The starting design is an antibody Fv modelled against a cupin domain-containing protein from Klebsiella, where it sits across a patch of strands and loops rich in glutamate and proline. Every structure and binding outcome here comes from computation, and none is measured.

Target sequence: GARPTGGAPQVAGAMIYGEPQDAFTCGLFSSTEGSFTMTYPFTEHATVLEGEVELTVAGGEPQRFAPGDSWFVKQGTEVEWKILTPRFVKHYLANVETR

Starting design: VH: QVQLVQSGAEVKKPGASVKVSCKAFGYTFTNYRMHWVRQAPGQGLEWVGWIDPLFGYTRYAQKFQGRVTMTRDTSISTAYMELSRLRSDDTAVYYCARENRGKGYALDSWGQGTMVTVSS VL: DIQMTQSPSSVSASVGDRVTIACQASQYIYSFLNWYQQRPGKAPQLLIYKASTLQSGVPSRFSGSGSGTDFTLTINSLQPEDFATYYCQQSRDVRYTFGGGTKLEIK

Folding the sequences together gives this model.
């Protein structure tokens, strides 16, 4: 669901729990510097392990997250990502809400 | 009490390099970015760049790209700025300053400044 | 890079006067605008962050306002110790930039 908006970020993932298509997952995500926009297909709690990212929820003010910082984003939220360092790594827990 | 203590004044010839240090006290060094800002005599403040002391990532002002290197030694809570190929218009006071994410990413604590004079 | 244009470059005022300093960003910076005070021969000190929040220890005669691209620093009852140069600075971008400064001279 991510749509690049700047640079050529190279992304990667490593699952800790579940498979990528599962409703409930946990893993690591990494990216190089760049930007993209996504409408979140899941609700996510994430903690930054390395680097810095700026997230802007549609209509809101940008927030920067550095190692040790966390966020919570509900499914359906449109978020602009801007990775501010050569490398960025987060740990996440994600859940697709069904009903 | 946050305190940043910088190395002493330097006199250099054009073409040389200078390395200024900034020792941090009173906080966890790796939790805050360190910035360098310079001020030529009678002039305004000019941002040089920052270093993330935890991972060593840096960002420099474009005019300094290729001439400035920022490093740190986390074991002694010290940041460094090295400027190479010095020229007379690099004469300035160089400040280190701590970025505080909880204060709009403002520079909430400053070192005393280090005068670097470049003359032939 | 985001350019910061600060005006006026200097101002003379009397103790007790109200002084207003303007700062304009070349791009939208939300409220990521900080103000610093620099007294002669001293390092700068943080005065106001996030456009309008006073740093601890700063007297209430100082205030900041604005968002987006246009910002104002106001000193409501000028005191002799306010003789200094004031700088705005944007922290919206990873590359910070400062305004050119406003030198406040007391008559």
């Amino acid at each position: 669901g991510a749509r690049p908006t700047g640079g050529a970020p190279q992304v990667a993932g490593a699952m800790i729990y579940g498979e990528p298509q599962d409703a409930f997952t946990c893993g690591l995500f990494s990216s190089t510097e760049g930007s993209f926009t996504m409408t979140y297909p899941f609700t996510e709690h994430a903690t930054v392990l390395e680097g810095e990212v700026e997230l802007t929820v549609a209509g809101g003010e940008p927030q920067r997250f550095a190692p040790g910082d966390s966020w919570f984003v509900k499914q359906g939220t449109e978020v602009e990502w801007k990775i501010l360092t050569p490398r960025f790594v987060k740990h996440y827990l994600a859940n697709v809400e069904t009903r | 009490q946050v305190q940043l203590v910088q190395s002493g004044a330097e006199v250099k010839k054009p073409g040389a390099s200078v390395k200024v240090s900034c020792k941090a006290f009173g906080y966890t060094f790796t939790n805050y970015r360190m910035h360098w800002v310079r001020q030529a005599p009678g002039q305004g403040l000019e941002w040089v760049g920052w270093i993330d002391p935890l991972f060593g990532y840096t960002r420099y002002a474009q005019k300094f790209q290729g001439r400035v290197t920022m490093t740190r030694d986390t074991s002694i809570s010290t940041a460094y700025m090295e400027l190479s190929r010095l020229r007379s218009d690099d004469t300035a006071v160089y400040y280190c300053a701590r970025e505080n994410r909880g204060k709009g990413y403002a520079l909430d604590s400053w070192g005393q400044g280090t005068m670097v004079t470049v003359s032939s | 890079d985001i350019q910061m244009t600060q005006s006026p470059s200097s101002v003379s005022a009397s103790v007790g006067d109200r002084v207003t300093i303007a700062c304009q960003a070349s791009q939208y910076i939300y409220s990521f605008l900080n103000w610093y005070q620099q007294r002669p021969g001293k390092a700068p000190q943080l005065l106001i962050y996030k456009a309008s929040t006073l740093q601890s220890g700063v007297p209430s005669r100082f205030s900041g306002s604005g968002s987006g691209t246009d910002f104002t620093l106001t000193i409501n009852s000028l005191q002799p110790e306010d003789f200094a140069t004031y700088y705005c600075q944007q922290s919206r971008d990873v590359r910070y930039t400062f305004g050119g400064g406003t030198k406040l001279e007391i008559k």

Binder residues carry H: for the heavy chain or L: for the light chain, and target residues have no prefix. Numbering runs sequentially along each chain.

CDR-H2 lays H:Leu54, H:Phe55 and H:Tyr57 over the region of target Glu50, Pro67 and Pro86. H:Arg33 pairs with Glu52, while CDR-H3 reaches Arg64 and Asp69. On the light side, L:Tyr30 and L:Phe32 cover the loop residues Glu61 and Pro62, L:Lys50 pairs with Glu61, and CDR-L3 extends to Glu54 and Leu84. Each mutant is built on the running best, initially this design, and compared with it.

Mutating H:Tyr57 to Trp and H:Arg101 to Leu makes the modelled interaction much weaker. In CDR-H2, the tyrosine hydrogen-bonds to Glu50 and rests against Thr85 and Pro86. In CDR-H3, the arginine touches Ala66 and forms a salt bridge with Asp69. The mutant has no reliable pose. Losing either the hydroxyl or the positive charge could matter on this acidic surface, but the effects cannot be separated.

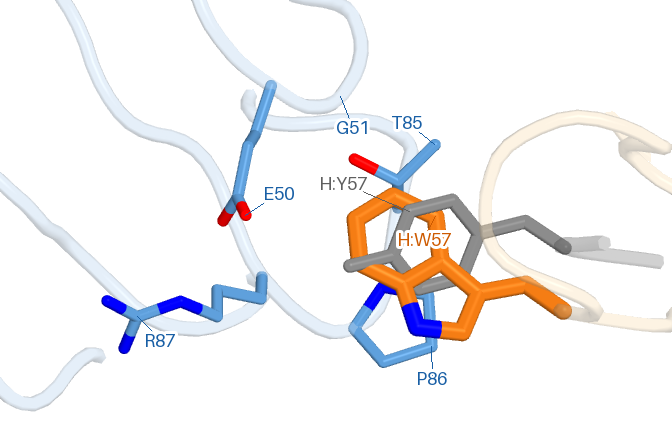
H:Tyr57 to Trp, with the old side chain in gray, the new one in orange, and target residues including Glu50, Thr85 and Pro86 in blue. Throughout, dashed lines are the polar contacts of just the one model drawn; the description keeps to bonds found in a majority of the models.

With L:Arg92 to Tyr and L:Val94 to Phe, both in CDR-L3, the design ranks far lower. The arginine pairs with Glu54, leans on Pro62 and hydrogen-bonds through its backbone to Arg64, while the valine touches Leu84. The mutant cannot be placed with confidence. Tyrosine cannot replace the salt bridge and phenylalanine may crowd Leu84, so either could be responsible.

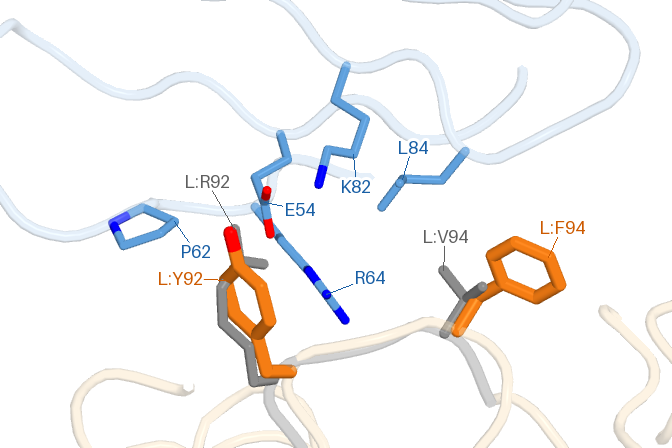
L:Arg92 to Tyr and L:Val94 to Phe, with target Glu54, Pro62, Arg64, Lys82 and Leu84.

L:Val94 to Asn leaves predicted affinity about the same. Asparagine keeps the contact with Leu84 and adds a hydrogen bond to its backbone, and L:Arg92 no longer sits close to the like charge of Arg64. The new bond may only repay the cost of taking an amide out of water. The mutation is not kept.

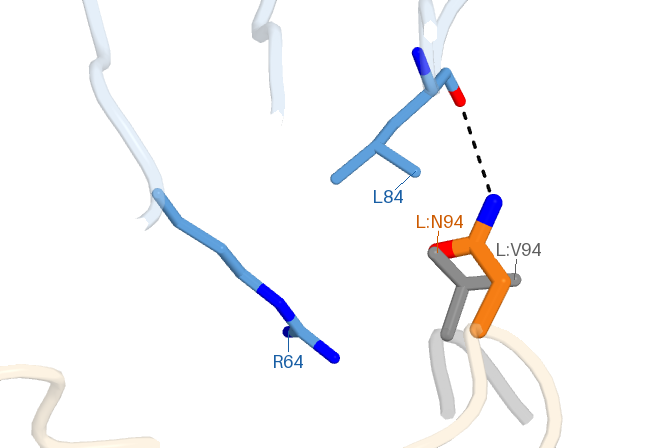
L:Val94 to Asn, with target Arg64 and Leu84.

Predicted affinity decreases sharply on mutating L:Phe32 to Leu. The CDR-L1 ring lies against Glu61 and Pro62, and with leucine no dependable pose emerges. Since leucine is also hydrophobic, the result suggests that this spot needs the breadth of an aromatic ring, a common partner for proline.

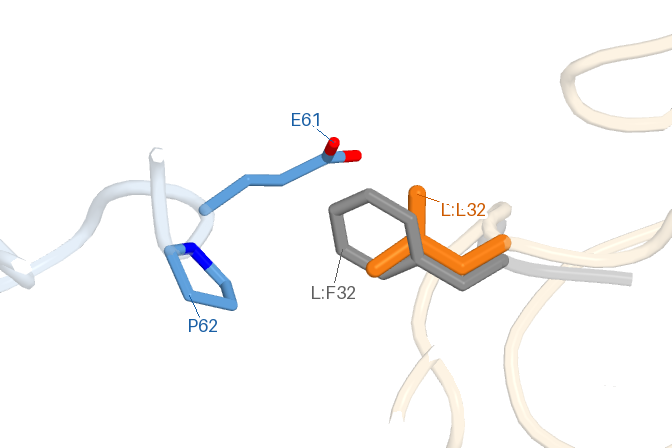
L:Phe32 to Leu beside target Glu61 and Pro62.

The mutant combining H:Tyr57 to Glu and H:Tyr105 to Asp ranks far lower. H:Tyr57 normally bonds to Glu50, while H:Tyr105 in CDR-H3 lies along Arg64 and hydrogen-bonds to its backbone. The new contacts are too uncertain to read. Both rings give way to acids on an already acidic site, so lost packing and repulsion are plausible causes, without either mutation being singled out.

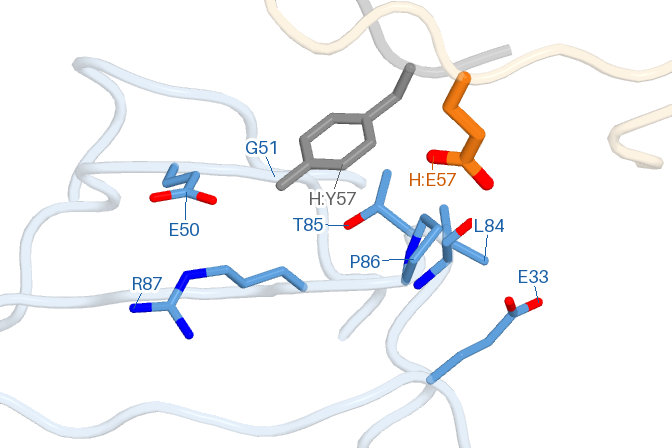
H:Tyr57 to Glu among target residues including Glu50, Thr85, Pro86 and Arg87.

Changing L:Tyr30 to Ile makes the modelled interaction far weaker. This CDR-L1 tyrosine shares the Glu61 and Pro62 surface with L:Phe32, and the mutant finds no convincing placement. A shorter, branched side chain probably cannot cover the loop as the flat ring does.

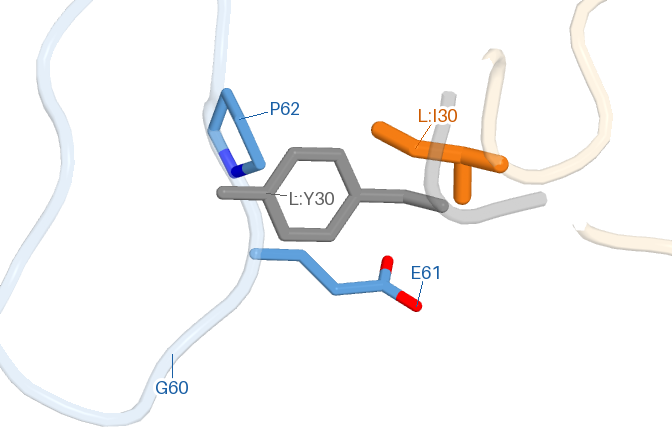
L:Tyr30 to Ile beside target Gly60, Glu61 and Pro62.

H:Thr30 to Ile together with L:Phe32 to Trp ranks about level with the running best, which remains the starting design. Neither side chain at the CDR-H1 position makes steady contact with the target. The tryptophan only grazes Pro62, where phenylalanine covers both it and Glu61. Elsewhere, H:Tyr105 gains a hydrogen bond to Glu52 and the backbone of L:Ser91 gains one to Arg64, while H:Leu54 leaves Pro67 and L:Lys50 loses its salt bridge with Glu61. These gains and losses may roughly cancel.

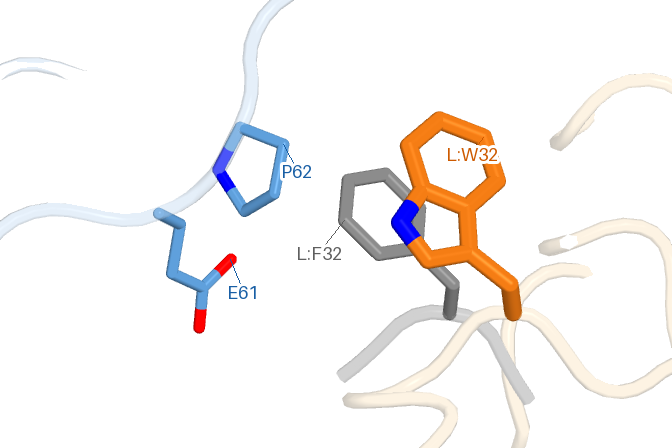
L:Phe32 to Trp beside target Glu61 and Pro62.

On mutating H:Asp52 to Ser and L:Tyr96 to Phe, predicted affinity increases. The CDR-H2 aspartate has no steady target contact, whereas serine hydrogen-bonds to target Glu52. The CDR-L3 position has no lasting contact with either ring. The backbone of L:Ser91 also gains a bond to Arg64, and L:Phe32 loses its packing against Pro62. Replacing an acid near a glutamate with a hydrogen-bond donor is an appealing explanation, although the light-chain mutation could contribute indirectly. Both are carried forward.

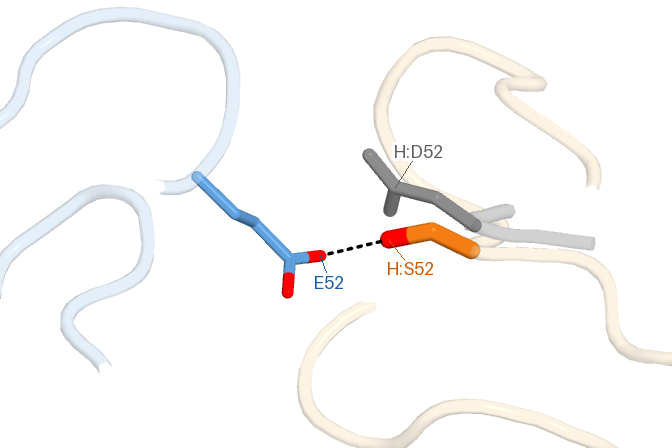
H:Asp52 to Ser beside target Glu52.

L:Ser31 to Val ranks lower than this new running best. By now the CDR-L1 serine only brushes Glu61, and valine does the same, so the contacts do not explain the decrease. A small polar residue may simply suit a position beside a charged loop better.

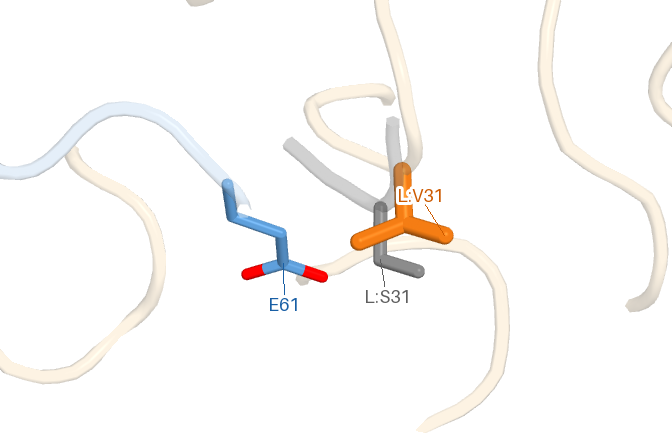
L:Ser31 to Val beside target Glu61.

With H:Arg33 to Asp, the modelled interaction is about as strong as before. The CDR-H1 arginine forms a salt bridge with Glu52 but sits near the positive Arg64, whereas aspartate puts a negative charge near Glu52. Meanwhile Arg64 gains a salt bridge with H:Glu99, loses its bonds to the backbones of L:Ser91 and L:Arg92, and is no longer close to the latter's charge. Better charge pairing around Arg64 may offset the loss at Glu52. The running best keeps arginine.

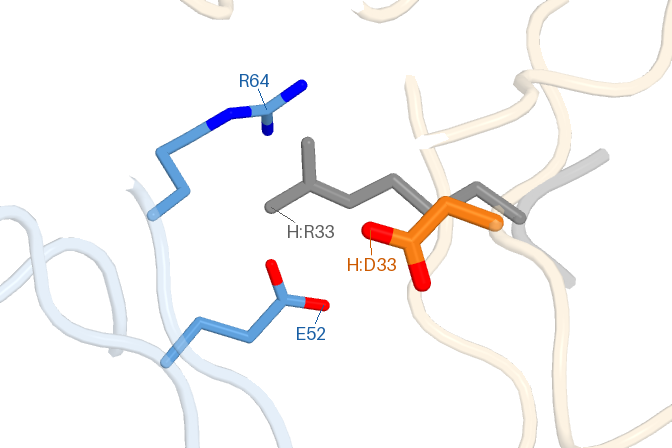
H:Arg33 to Asp, with target Glu52 and Arg64.

The mutant carrying H:Lys103 to Asp ranks higher and becomes the running best. Neither residue at this CDR-H3 position touches the target steadily, and the only contact change is that H:Phe55 comes away from Pro67. That does not account for the gain. An effect on loop shape or on the binder's own charge balance is possible, but speculative.

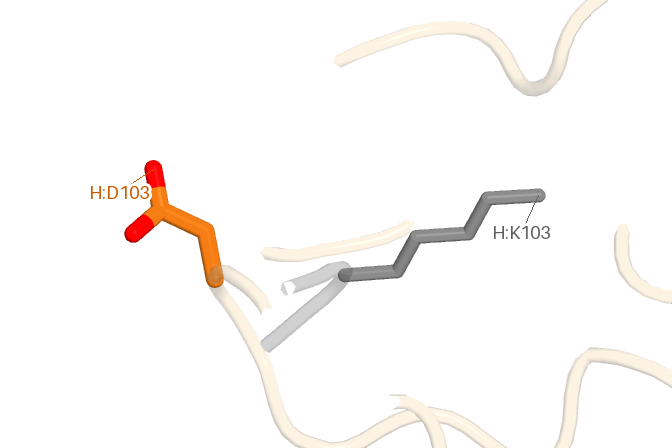
H:Lys103 to Asp, with no target residue near enough to be drawn.

Combining H:Arg59 to Asn with L:Val94 to Asn makes the modelled interaction stronger, and both mutations are kept. In CDR-H2, the arginine's salt bridge with target Glu33 and its hydrogen bond to the Leu84 backbone disappear, and its replacement makes no steady contact. L:Asn94 now bonds to that backbone while still resting against Leu84. Salt bridges form between H:Glu99 and Arg64 and between L:Asp93 and Lys82, and L:Arg92 loses both its backbone bond to Arg64 and its closeness to that charge. The light-chain mutation alone is neutral in the starting design, so the gain may come from removing the arginine, from the pair handing over the Leu84 backbone, or from the changed background.

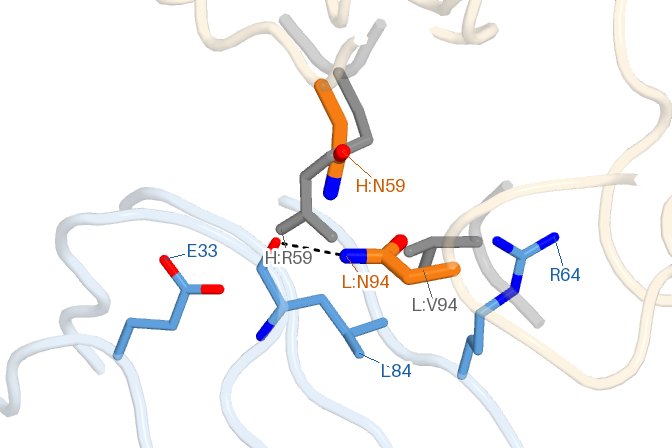
L:Val94 to Asn and H:Arg59 to Asn, with target Glu33, Arg64 and Leu84.

For H:Tyr57 to Arg with H:Tyr105 to Trp, predicted affinity decreases greatly. In the running best, H:Tyr57 hydrogen-bonds to Glu50 and nestles against it, Gly51, Thr85, Pro86 and Arg87, while H:Tyr105 still holds Arg64. The mutant yields no trustworthy pose. Arginine might pair with Glu50 but would also approach Arg87, and tryptophan lacks the tyrosine hydroxyl. Either change could spoil the fit.

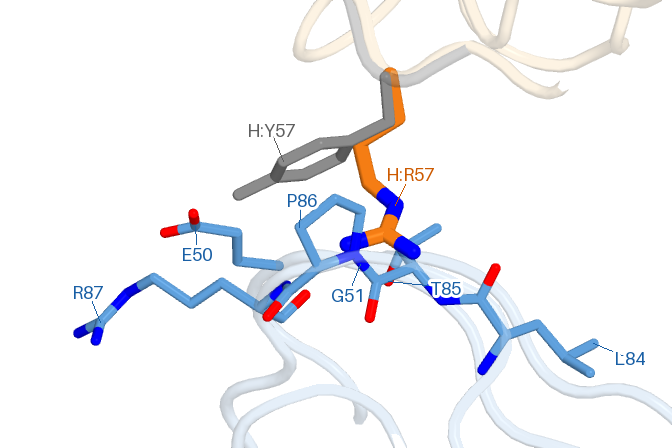
H:Tyr57 to Arg laid onto the earlier design's pose, with target residues including Glu50, Pro86 and Arg87.

L:Phe32 to Trp paired with L:Asn94 to Pro ranks far lower. Tryptophan lies on Pro62, as the phenylalanine again does in the running best. Proline still touches Leu84 but cannot donate a hydrogen bond to its backbone. The salt bridges from H:Glu99 to Arg64 and from L:Asp93 to Lys82 are lost. L:Arg92 regains its backbone bond to Arg64 along with the nearby like charge, and H:Arg101 gains a bond to the Pro67 backbone. The earlier tolerance of this tryptophan points toward proline, without isolating it. Valine also lacks the Leu84 bond yet matches asparagine in the starting design, so altered CDR-L3 geometry may matter more than that bond.

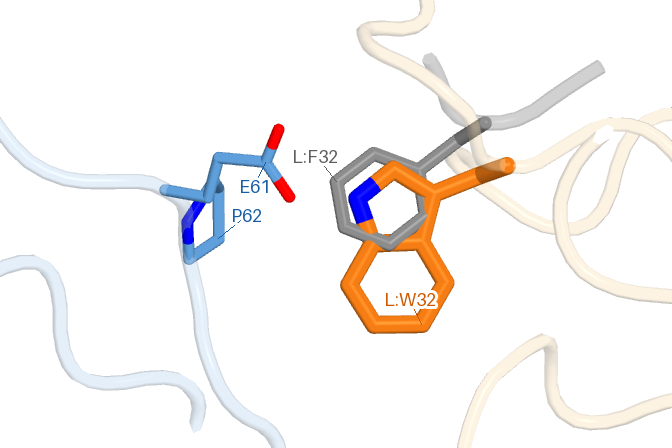
L:Phe32 to Trp, with target Glu61 and Pro62.

Mutating H:Arg33 to Met makes the modelled interaction much weaker. Methionine cannot keep the salt bridge with Glu52, and although it removes a positive charge near Arg64, the complex has no well-defined pose. Since aspartate is tolerated here in an earlier background, the lost bridge is an incomplete explanation. A position near both Glu52 and Arg64 may accept either charge more readily than a hydrophobic side chain.

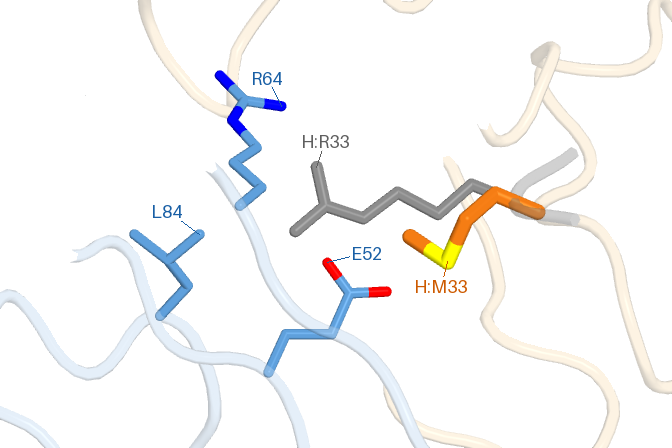
H:Arg33 to Met, with target Glu52, Arg64 and Leu84.

The best design overall carries H:Asp52 to Ser, H:Arg59 to Asn, H:Lys103 to Asp, L:Val94 to Asn and L:Tyr96 to Phe. It ranks far higher than the starting design, and its interface is predicted with confidence.

Final design: VH: QVQLVQSGAEVKKPGASVKVSCKAFGYTFTNYRMHWVRQAPGQGLEWVGWISPLFGYTNYAQKFQGRVTMTRDTSISTAYMELSRLRSDDTAVYYCARENRGDGYALDSWGQGTMVTVSS VL: DIQMTQSPSSVSASVGDRVTIACQASQYIYSFLNWYQQRPGKAPQLLIYKASTLQSGVPSRFSGSGSGTDFTLTINSLQPEDFATYYCQQSRDNRFTFGGGTKLEIK

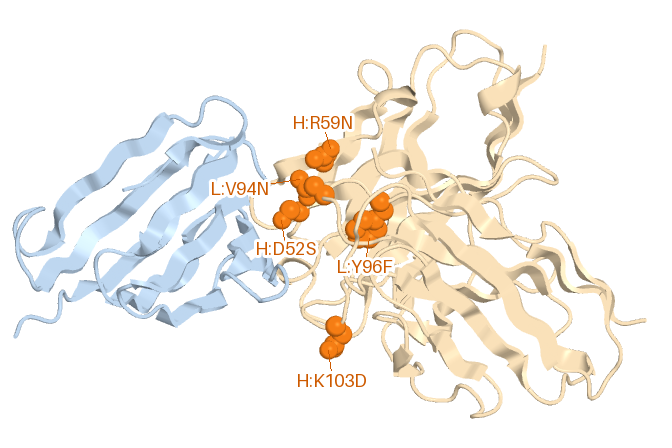
The whole final complex, with the target in pale blue, the binder in pale orange and the side chains that differ from the start as orange spheres.

Against this target, the predictions favor aromatic rings surrounded by well-matched charges. L:Tyr30 and L:Phe32 over the Glu61 and Pro62 loop have the clearest support, since an aliphatic replacement at either sharply decreases predicted affinity. H:Tyr57 at Glu50 and H:Tyr105 at Arg64 combine packing with hydrogen bonds, though their evidence comes only from paired mutations. H:Leu54 and H:Phe55 add packing at Pro67 and Glu50.

The favored charge pattern sets H:Arg33, H:Arg101, L:Lys50 and L:Arg92 against Glu52, Asp69, Glu61 and Glu54, respectively, and answers Arg64 and Lys82 with H:Glu99 and L:Asp93. Small neutral donors, H:Ser52 at Glu52 and L:Asn94 at the Leu84 backbone, each arrive as part of a higher-ranking pair. Positive charge is not favored everywhere despite the acidic site, as H:Asp103 outranks lysine without steady contact. The predictions argue against giving up the interface rings, against methionine in place of H:Arg33 or valine in place of L:Ser31, and, less certainly, against proline in place of L:Asn94.